An arginine on one of the helices of Pseudomonas aeruginosa holo-ACP synthase stood out at this site, set among aromatic side chains with an acidic stretch nearby. The binder aimed at it was a 122-residue nanobody, numbered here sequentially along its chain. Nothing was measured: every structure was modelled, and every verdict on binding came from a computed assessment of the interface.

Target sequence: MPESIIKGHGLDIVDVDEFATLFSGEKITFLSRYFTEKELSATPNDQRRFSRLAGRFAAKEATLKALMTAWGDGVSFTDVEILNHSTGAPWVRLHRKLDALAKDKGISEFHISISHTEKLAVASSIAISAS

Starting nanobody: QVQLQESGGGLVQAGDSLRLSCTTSGSIYRILEVGWFRQAPGEEREFGASILLDGRTEYADSVKGRFTISRDNAKNTVYLQMNSLKAEDTAVYYCAAAALTRNPKGPGYNYWGQGTQVTVSS

Predicted structure:
Amino acid sequence: MPESIIKGHGLDIVDVDEFATLFSGEKITFLSRYFTEKELSATPNDQRRFSRLAGRFAAKEATLKALMTAWGDGVSFTDVEILNHSTGAPWVRLHRKLDALAKDKGISEFHISISHTEKLAVASSIAISAS
Amino acid sequence: QVQLQESGGGLVQAGDSLRLSCTTSGSIYRILEVGWFRQAPGEEREFGASILLDGRTEYADSVKGRFTISRDNAKNTVYLQMNSLKAEDTAVYYCAAAALTRNPKGPGYNYWGQGTQVTVSS
Repeated sequence: MPESIIKGHGLDIVDVDEFATLFSGEKITFLSRYFTEKELSATPNDQRRFSRLAGRFAAKEATLKALMTAWGDGVSFTDVEILNHSTGAPWVRLHRKLDALAKDKGISEFHISISHTEKLAVASSIAISAS
Repeated sequence: QVQLQESGGGLVQAGDSLRLSCTTSGSIYRILEVGWFRQAPGEEREFGASILLDGRTEYADSVKGRFTISRDNAKNTVYLQMNSLKAEDTAVYYCAAAALTRNPKGPGYNYWGQGTQVTVSS
């Protein structure tokens, strides 16, 4: 019987006001260091933009924790791309070295969840192997 | 409270090299970037170089090829190697961090060191 095996789990919490304060200046190039163009274009430029981006940031961190690795040495924030299915549910695309690392560890997918209040964004990421 | 401390400044002659260090300490939630800035007398503070958490680096045109930023995570230290120094490099050099903390001081580079003087005599 094929079974899915949990290979790792990560959780991250981001304070929305702190995130918005850090990223809210007229420094669009600062955002592009941490988010792909696709992520930025998929996030409406309204008053909730930074709470949504804080959630995606938390999901990137949670995913890295689930992989039991660290940023740097060829692993950047844009190598963890948080996208949405047509249903609105978030999902993860890995790139470059990080994609290769996940495959080497036998990880076939991630299950992520993002939730927030006005003050906090929380994300969970579970790394799953296919049996 | 995030604290940054610069060291390694001093008086050197044109053509010499110096290595600046920036050590971070305190209650650090998350440092995303560390940068070096400089301010010559009577001038605005200007960007010199930065290193991101993921290791990417950026340099101002005025220092490209002469300055190199690097990081030693084991020592919580970021370095600025300054080669082929010129009189116009004379300035106070500041280390700065863009950090997520429980009490952020503003956007971008929100934490700053006290600065270290670099003087290049001709």

That arginine, target Arg33, was ringed at the start by the binder's Glu33, Leu52, Arg56 and Glu58. In CDR1, binder Leu32 rested against a hydrophobic patch, and binder Arg30 paired with target Asp12 and Glu61. CDR2 reached target Trp71 and Phe77, while CDR3 ran along the helix carrying target Glu18 and Leu22. Each mutant was compared with the parent, meaning the best design up to that point.

Relative to the parent, G108R greatly weakened the predicted association. Gly108 in CDR3 had made a backbone-to-backbone hydrogen bond with target Leu22, and the mutant could not be placed reliably on the target. So close an approach probably left little room for a long side chain.

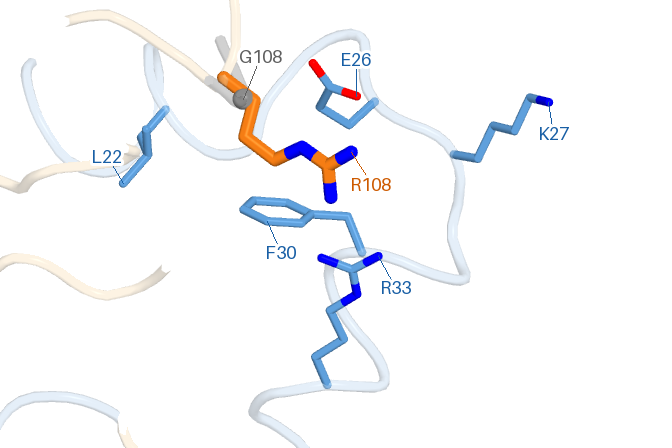
G108R near target Leu22, Lys27, Phe30 and Arg33, with the old side chain in gray, the new one in orange and target residues in blue. These views use one predicted model apiece and draw its polar contacts as dashes; the text goes by what most predictions agree on, which may be fewer bonds.

The bottom line on L52D was much poorer predicted binding. Leu52 in CDR2 had lain against target Arg33, whereas aspartate left the binding mode uncertain. Although its charge complemented arginine, this position seemed to need a nonpolar surface.

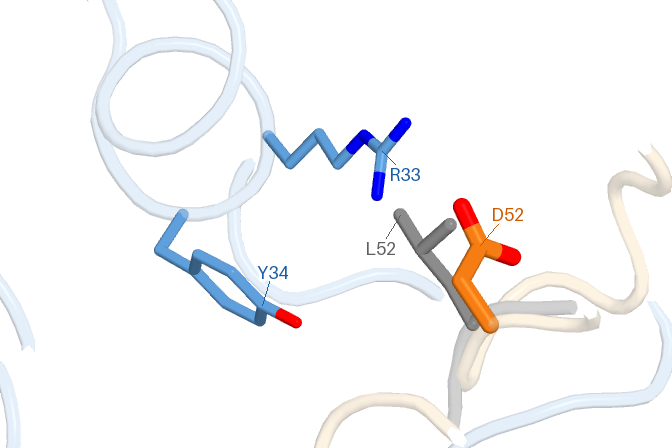
L52D with target Arg33 and Tyr34.

The R56E mutant had lower predicted affinity than the parent. Arg56 in CDR2 had leaned on target Arg33 and hydrogen-bonded to its backbone. Glutamate kept no lasting contact, and binder Glu33 lost touch with target Phe30. Its side chain cannot donate a hydrogen bond to a backbone carbonyl, which may explain the decline.

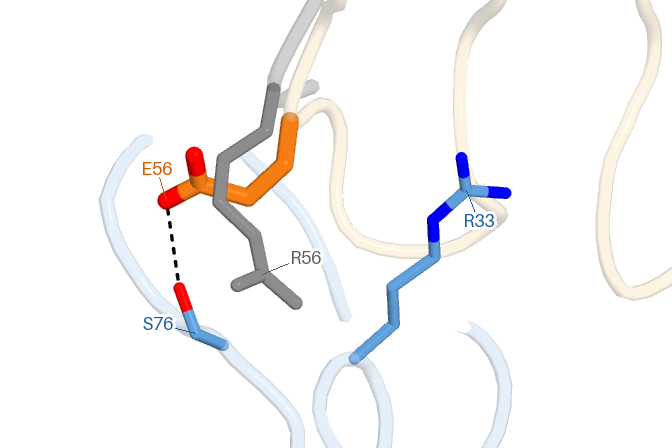
R56E with target Arg33 and Ser76.

The swap L53D left the modelled hold neither tighter nor looser. Leu53 in CDR2 had touched target Trp71 and Phe77, and aspartate retained only Phe77. Binder Asp54 gained a backbone hydrogen bond with target Gly72 and binder Arg56 reached target Ser76, while binder Leu100 lost target Phe57. These shifts may have cancelled out, and the parent was kept.

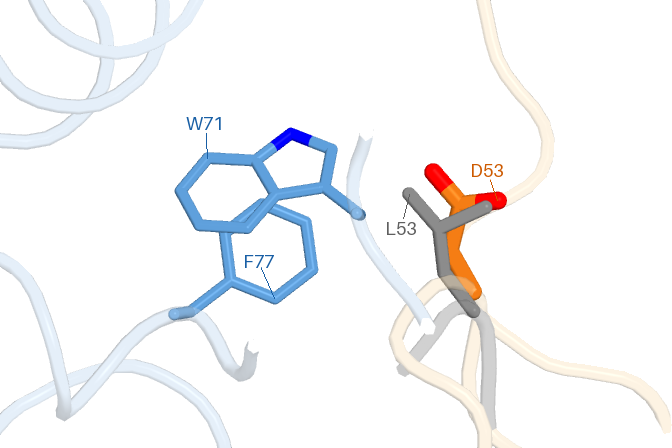
L53D with target Trp71 and Phe77.

With A98E, predicted recognition of the target deteriorated sharply. Ala98 in CDR3 had only grazed target Leu22 and Phe30, and the mutant yielded no trustworthy arrangement of the complex. A larger, charged group was probably hard to accommodate beside those hydrophobic residues.

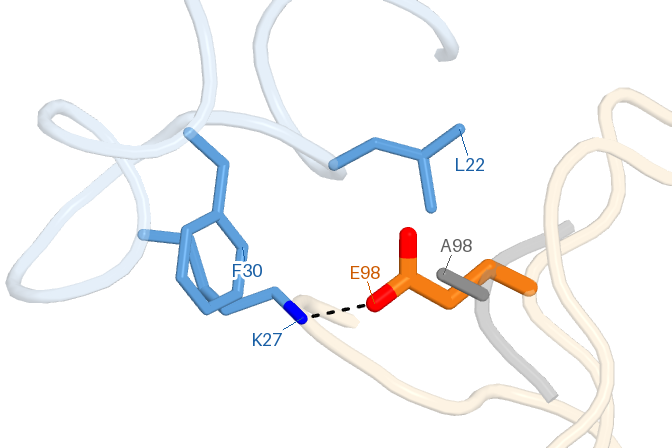
A98E with target Leu22, Lys27 and Phe30.

Carrying R102G, the binder was predicted to hold the target more firmly. Arg102 in CDR3 had hydrogen-bonded to target Glu18 through its backbone, and glycine preserved that bond. Binder Pro104 gained contact with target Asp17, although binder Glu33 lost its hydrogen bond to target Tyr34. Glycine may have let the loop settle more comfortably along the helix. This mutant became the parent.

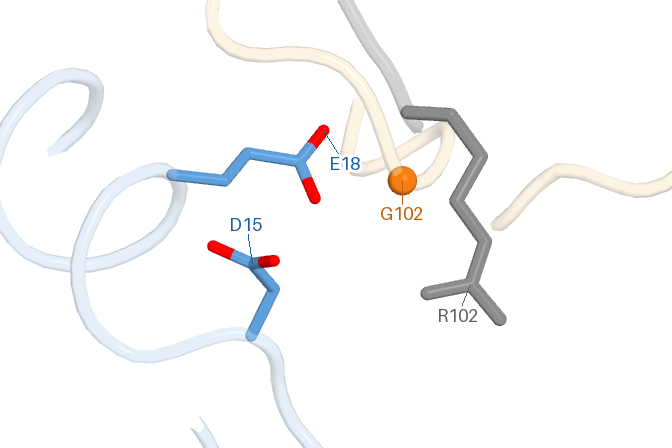
R102G with target Asp15 and Glu18.

L32W greatly weakened the computed association. In the parent, Leu32 of CDR1 sat against target Phe23, Tyr34 and Phe57, with a backbone hydrogen bond to Tyr34. Tryptophan kept all of this and added target Phe19 and Leu22, while binder Leu52 picked up target Tyr34. The contacts did not explain the loss, though the indole may have been too bulky for the patch.

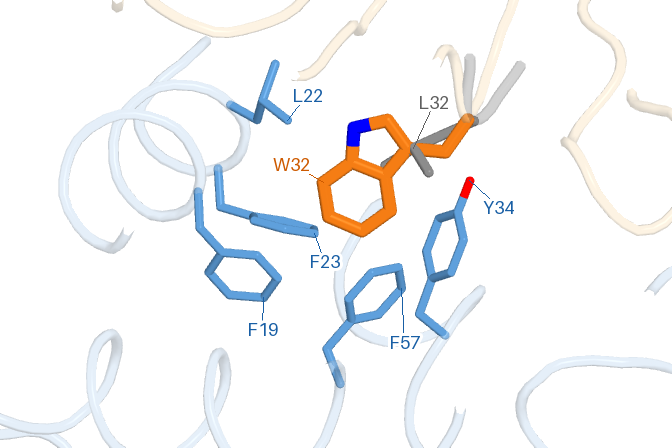
L32W with target Phe19, Leu22, Phe23, Tyr34 and Phe57.

For S50D, the verdict was improved predicted binding. Ser50 in CDR2 had made no consistent contact, but aspartate formed a salt bridge with target Arg33, and binder Glu33 regained its hydrogen bond to target Tyr34. The carboxylate apparently suited the arginine here because it added a charge pair without giving up an existing contact. The swap was carried forward alongside R102G.

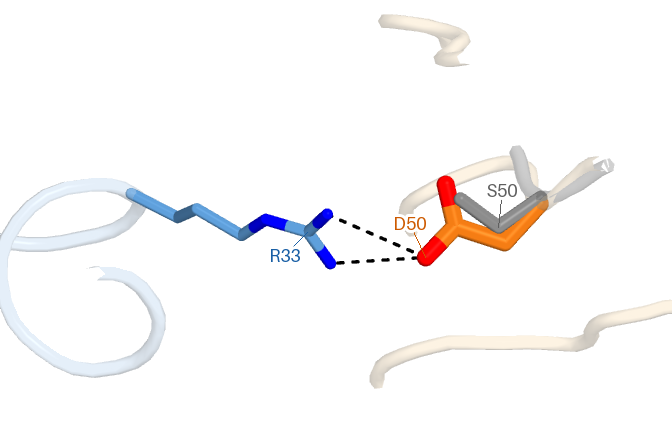
S50D with target Arg33.

Predicted affinity for the E58D mutant was similar to the parent's. Both acids at this CDR2 position formed a salt bridge with target Arg33, and binder Pro107 gained contact with target Gly25. Charge appeared to matter more than reach, and the parent kept Glu58.

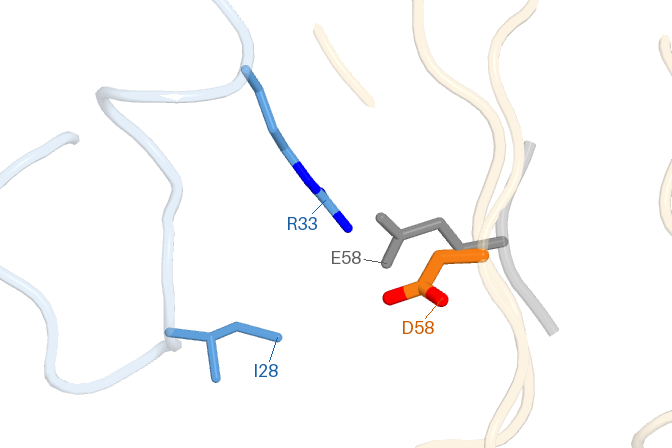
E58D with target Ile28 and Arg33.

L52I made no real difference to the modelled hold and was not adopted. Isoleucine lay against target Arg33 as leucine had, and also touched target Tyr34. Taken with L52D, this suggested that the position needed hydrophobic character but tolerated a change in branching.

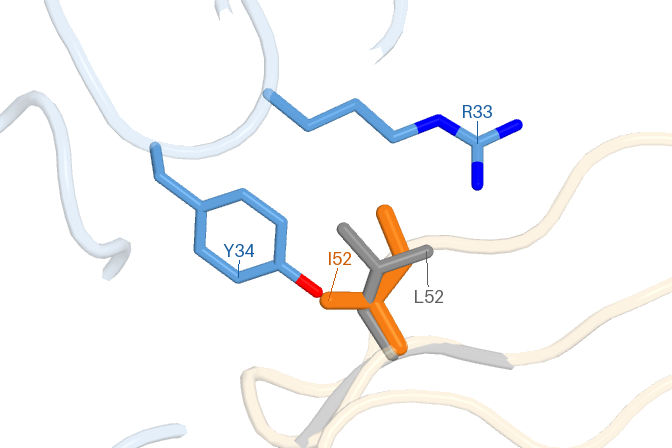
L52I with target Arg33 and Tyr34.

With G55S, predicted recognition continued essentially unaltered. Gly55 in CDR2 had skimmed target Gly72, and serine brushed both that residue and target Asp73. This edge of the interface seemed to have room for a small polar group but little use for one, and glycine stayed.

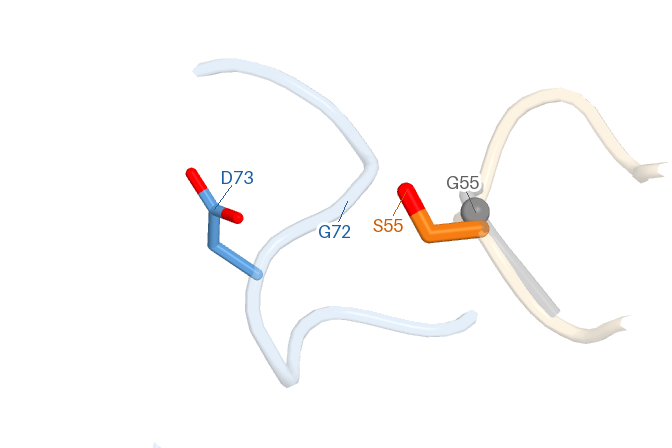
G55S with target Gly72 and Asp73.

Bearing A99Y, the binder was predicted to hold the target far less firmly. Alanine and tyrosine at this CDR3 position both made only glancing contact with target Glu18 and Leu22, so the contacts offered no explanation. The large ring might have disturbed the shape of the loop itself.

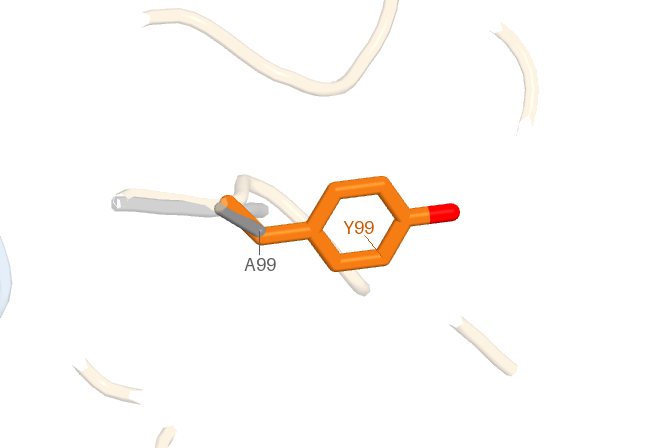
A99Y, with no target residue close enough to be drawn.

Relative to the parent, G106V weakened the predicted association. Gly106 in CDR3 had lightly touched target Thr21 and Leu22, and valine brushed only Thr21. Binder Ala98 gained contact with target Leu22, and binder Pro107 with target Thr21. Valine restricts the backbone much more than glycine, so the loop may have shifted into a less favorable shape despite those gains.

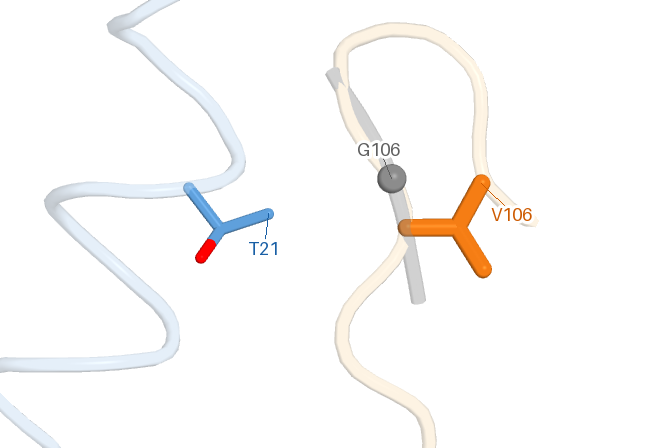
G106V with target Thr21.

L100M left predicted binding about where it was. Methionine rested on target Glu18 and Leu22, just as Leu100 of CDR3 had in the parent. Binder Pro107 gained target Gly25, while binder Arg56 no longer lay against target Arg33 and binder Thr101 lost a hydrogen bond to target Glu18. Either hydrophobic side chain seemed adequate, and leucine was retained.

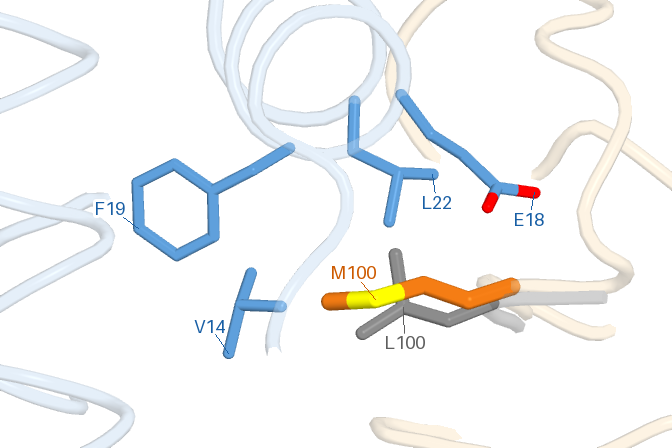
L100M with target Val14, Glu18, Phe19 and Leu22.

The Y109F mutant was similar to the parent in predicted affinity. Tyr109 in CDR3 had been in marginal contact with target Lys27 and Arg33, and phenylalanine made no persistent contact. The hydroxyl apparently contributed little, and the parent was unchanged.

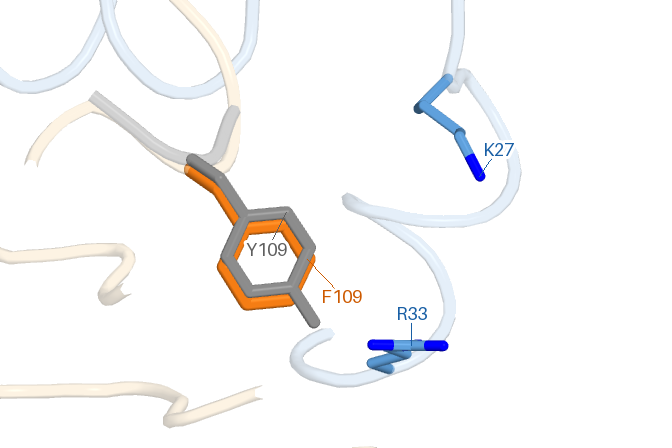
Y109F with target Lys27 and Arg33.

D54M made the modelled hold much looser. In the parent, Asp54 of CDR2 nestled against target Trp71, Ser76 and Phe77, with a backbone-to-backbone hydrogen bond to target Gly72 and a hydrogen bond to the backbone of Phe77. Methionine touched target Val75, Ser76 and Phe77 but lost Trp71 and the hydrogen bonds. Binder Arg56 also let go of target Arg33, and binder Thr101 lost a hydrogen bond to target Glu18. The short carboxylate had probably anchored CDR2 in a way that a nonpolar chain could not.

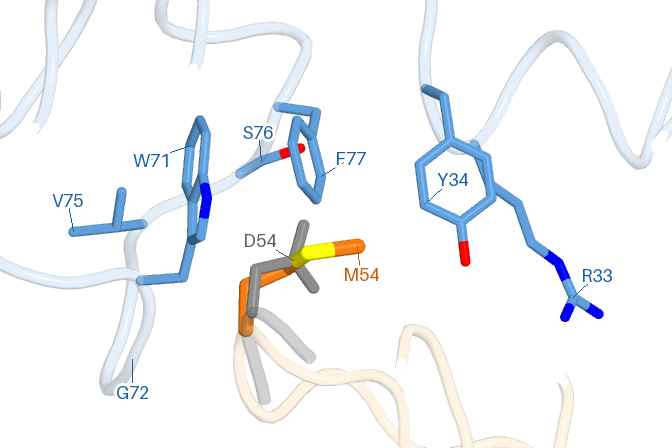
D54M with target Trp71, Gly72, Val75, Ser76 and Phe77.

The best design overall combined R102G and S50D. It was predicted to bind far better than the starting nanobody, although its modelled interface was only moderately certain.

Final nanobody: QVQLQESGGGLVQAGDSLRLSCTTSGSIYRILEVGWFRQAPGEEREFGADILLDGRTEYADSVKGRFTISRDNAKNTVYLQMNSLKAEDTAVYYCAAAALTGNPKGPGYNYWGQGTQVTVSS

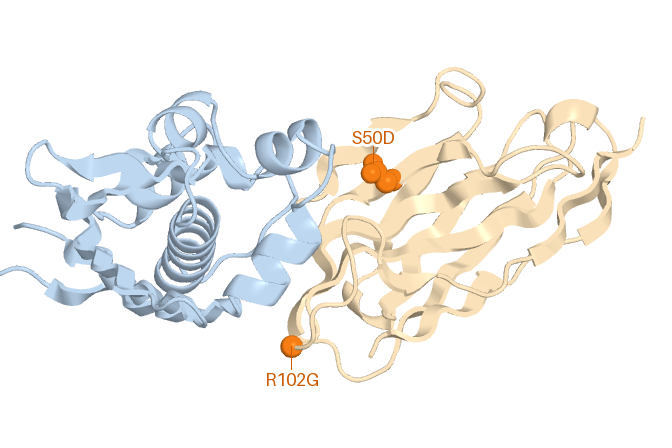
The whole final complex, with the target in pale blue, the binder in pale orange and the changed positions, R102G and S50D, as orange spheres.

Around target Arg33, the predictions favored carboxylates at binder positions 33, 50 and 58, with either acid serving at 58, together with leucine or isoleucine at 52 and arginine at 56. Placement mattered, since acids at 52 and 56 lowered predicted binding. The patch of target Leu22, Phe23, Tyr34 and Phe57 preferred leucine to tryptophan at binder position 32, and the segment from target Trp71 to Phe77 preferred a hydrogen-bonding aspartate to methionine at binder position 54. Binder Arg30 paired with target Asp12 in the final model, but neither it nor binder Glu33 was varied.

Along target Glu18 to Leu22, the predictions favored a CDR3 that lay close and bonded largely through its backbone, with glycine at 102, 106 and 108, alanine at 98 and 99, and leucine or methionine at 100. Binder positions 53, 55 and 109 tolerated the swaps tried. The changes to avoid, on these predictions, were added bulk at the small CDR3 residues or at Leu32, acids at 52 and 56, and loss of the polar anchor at 54.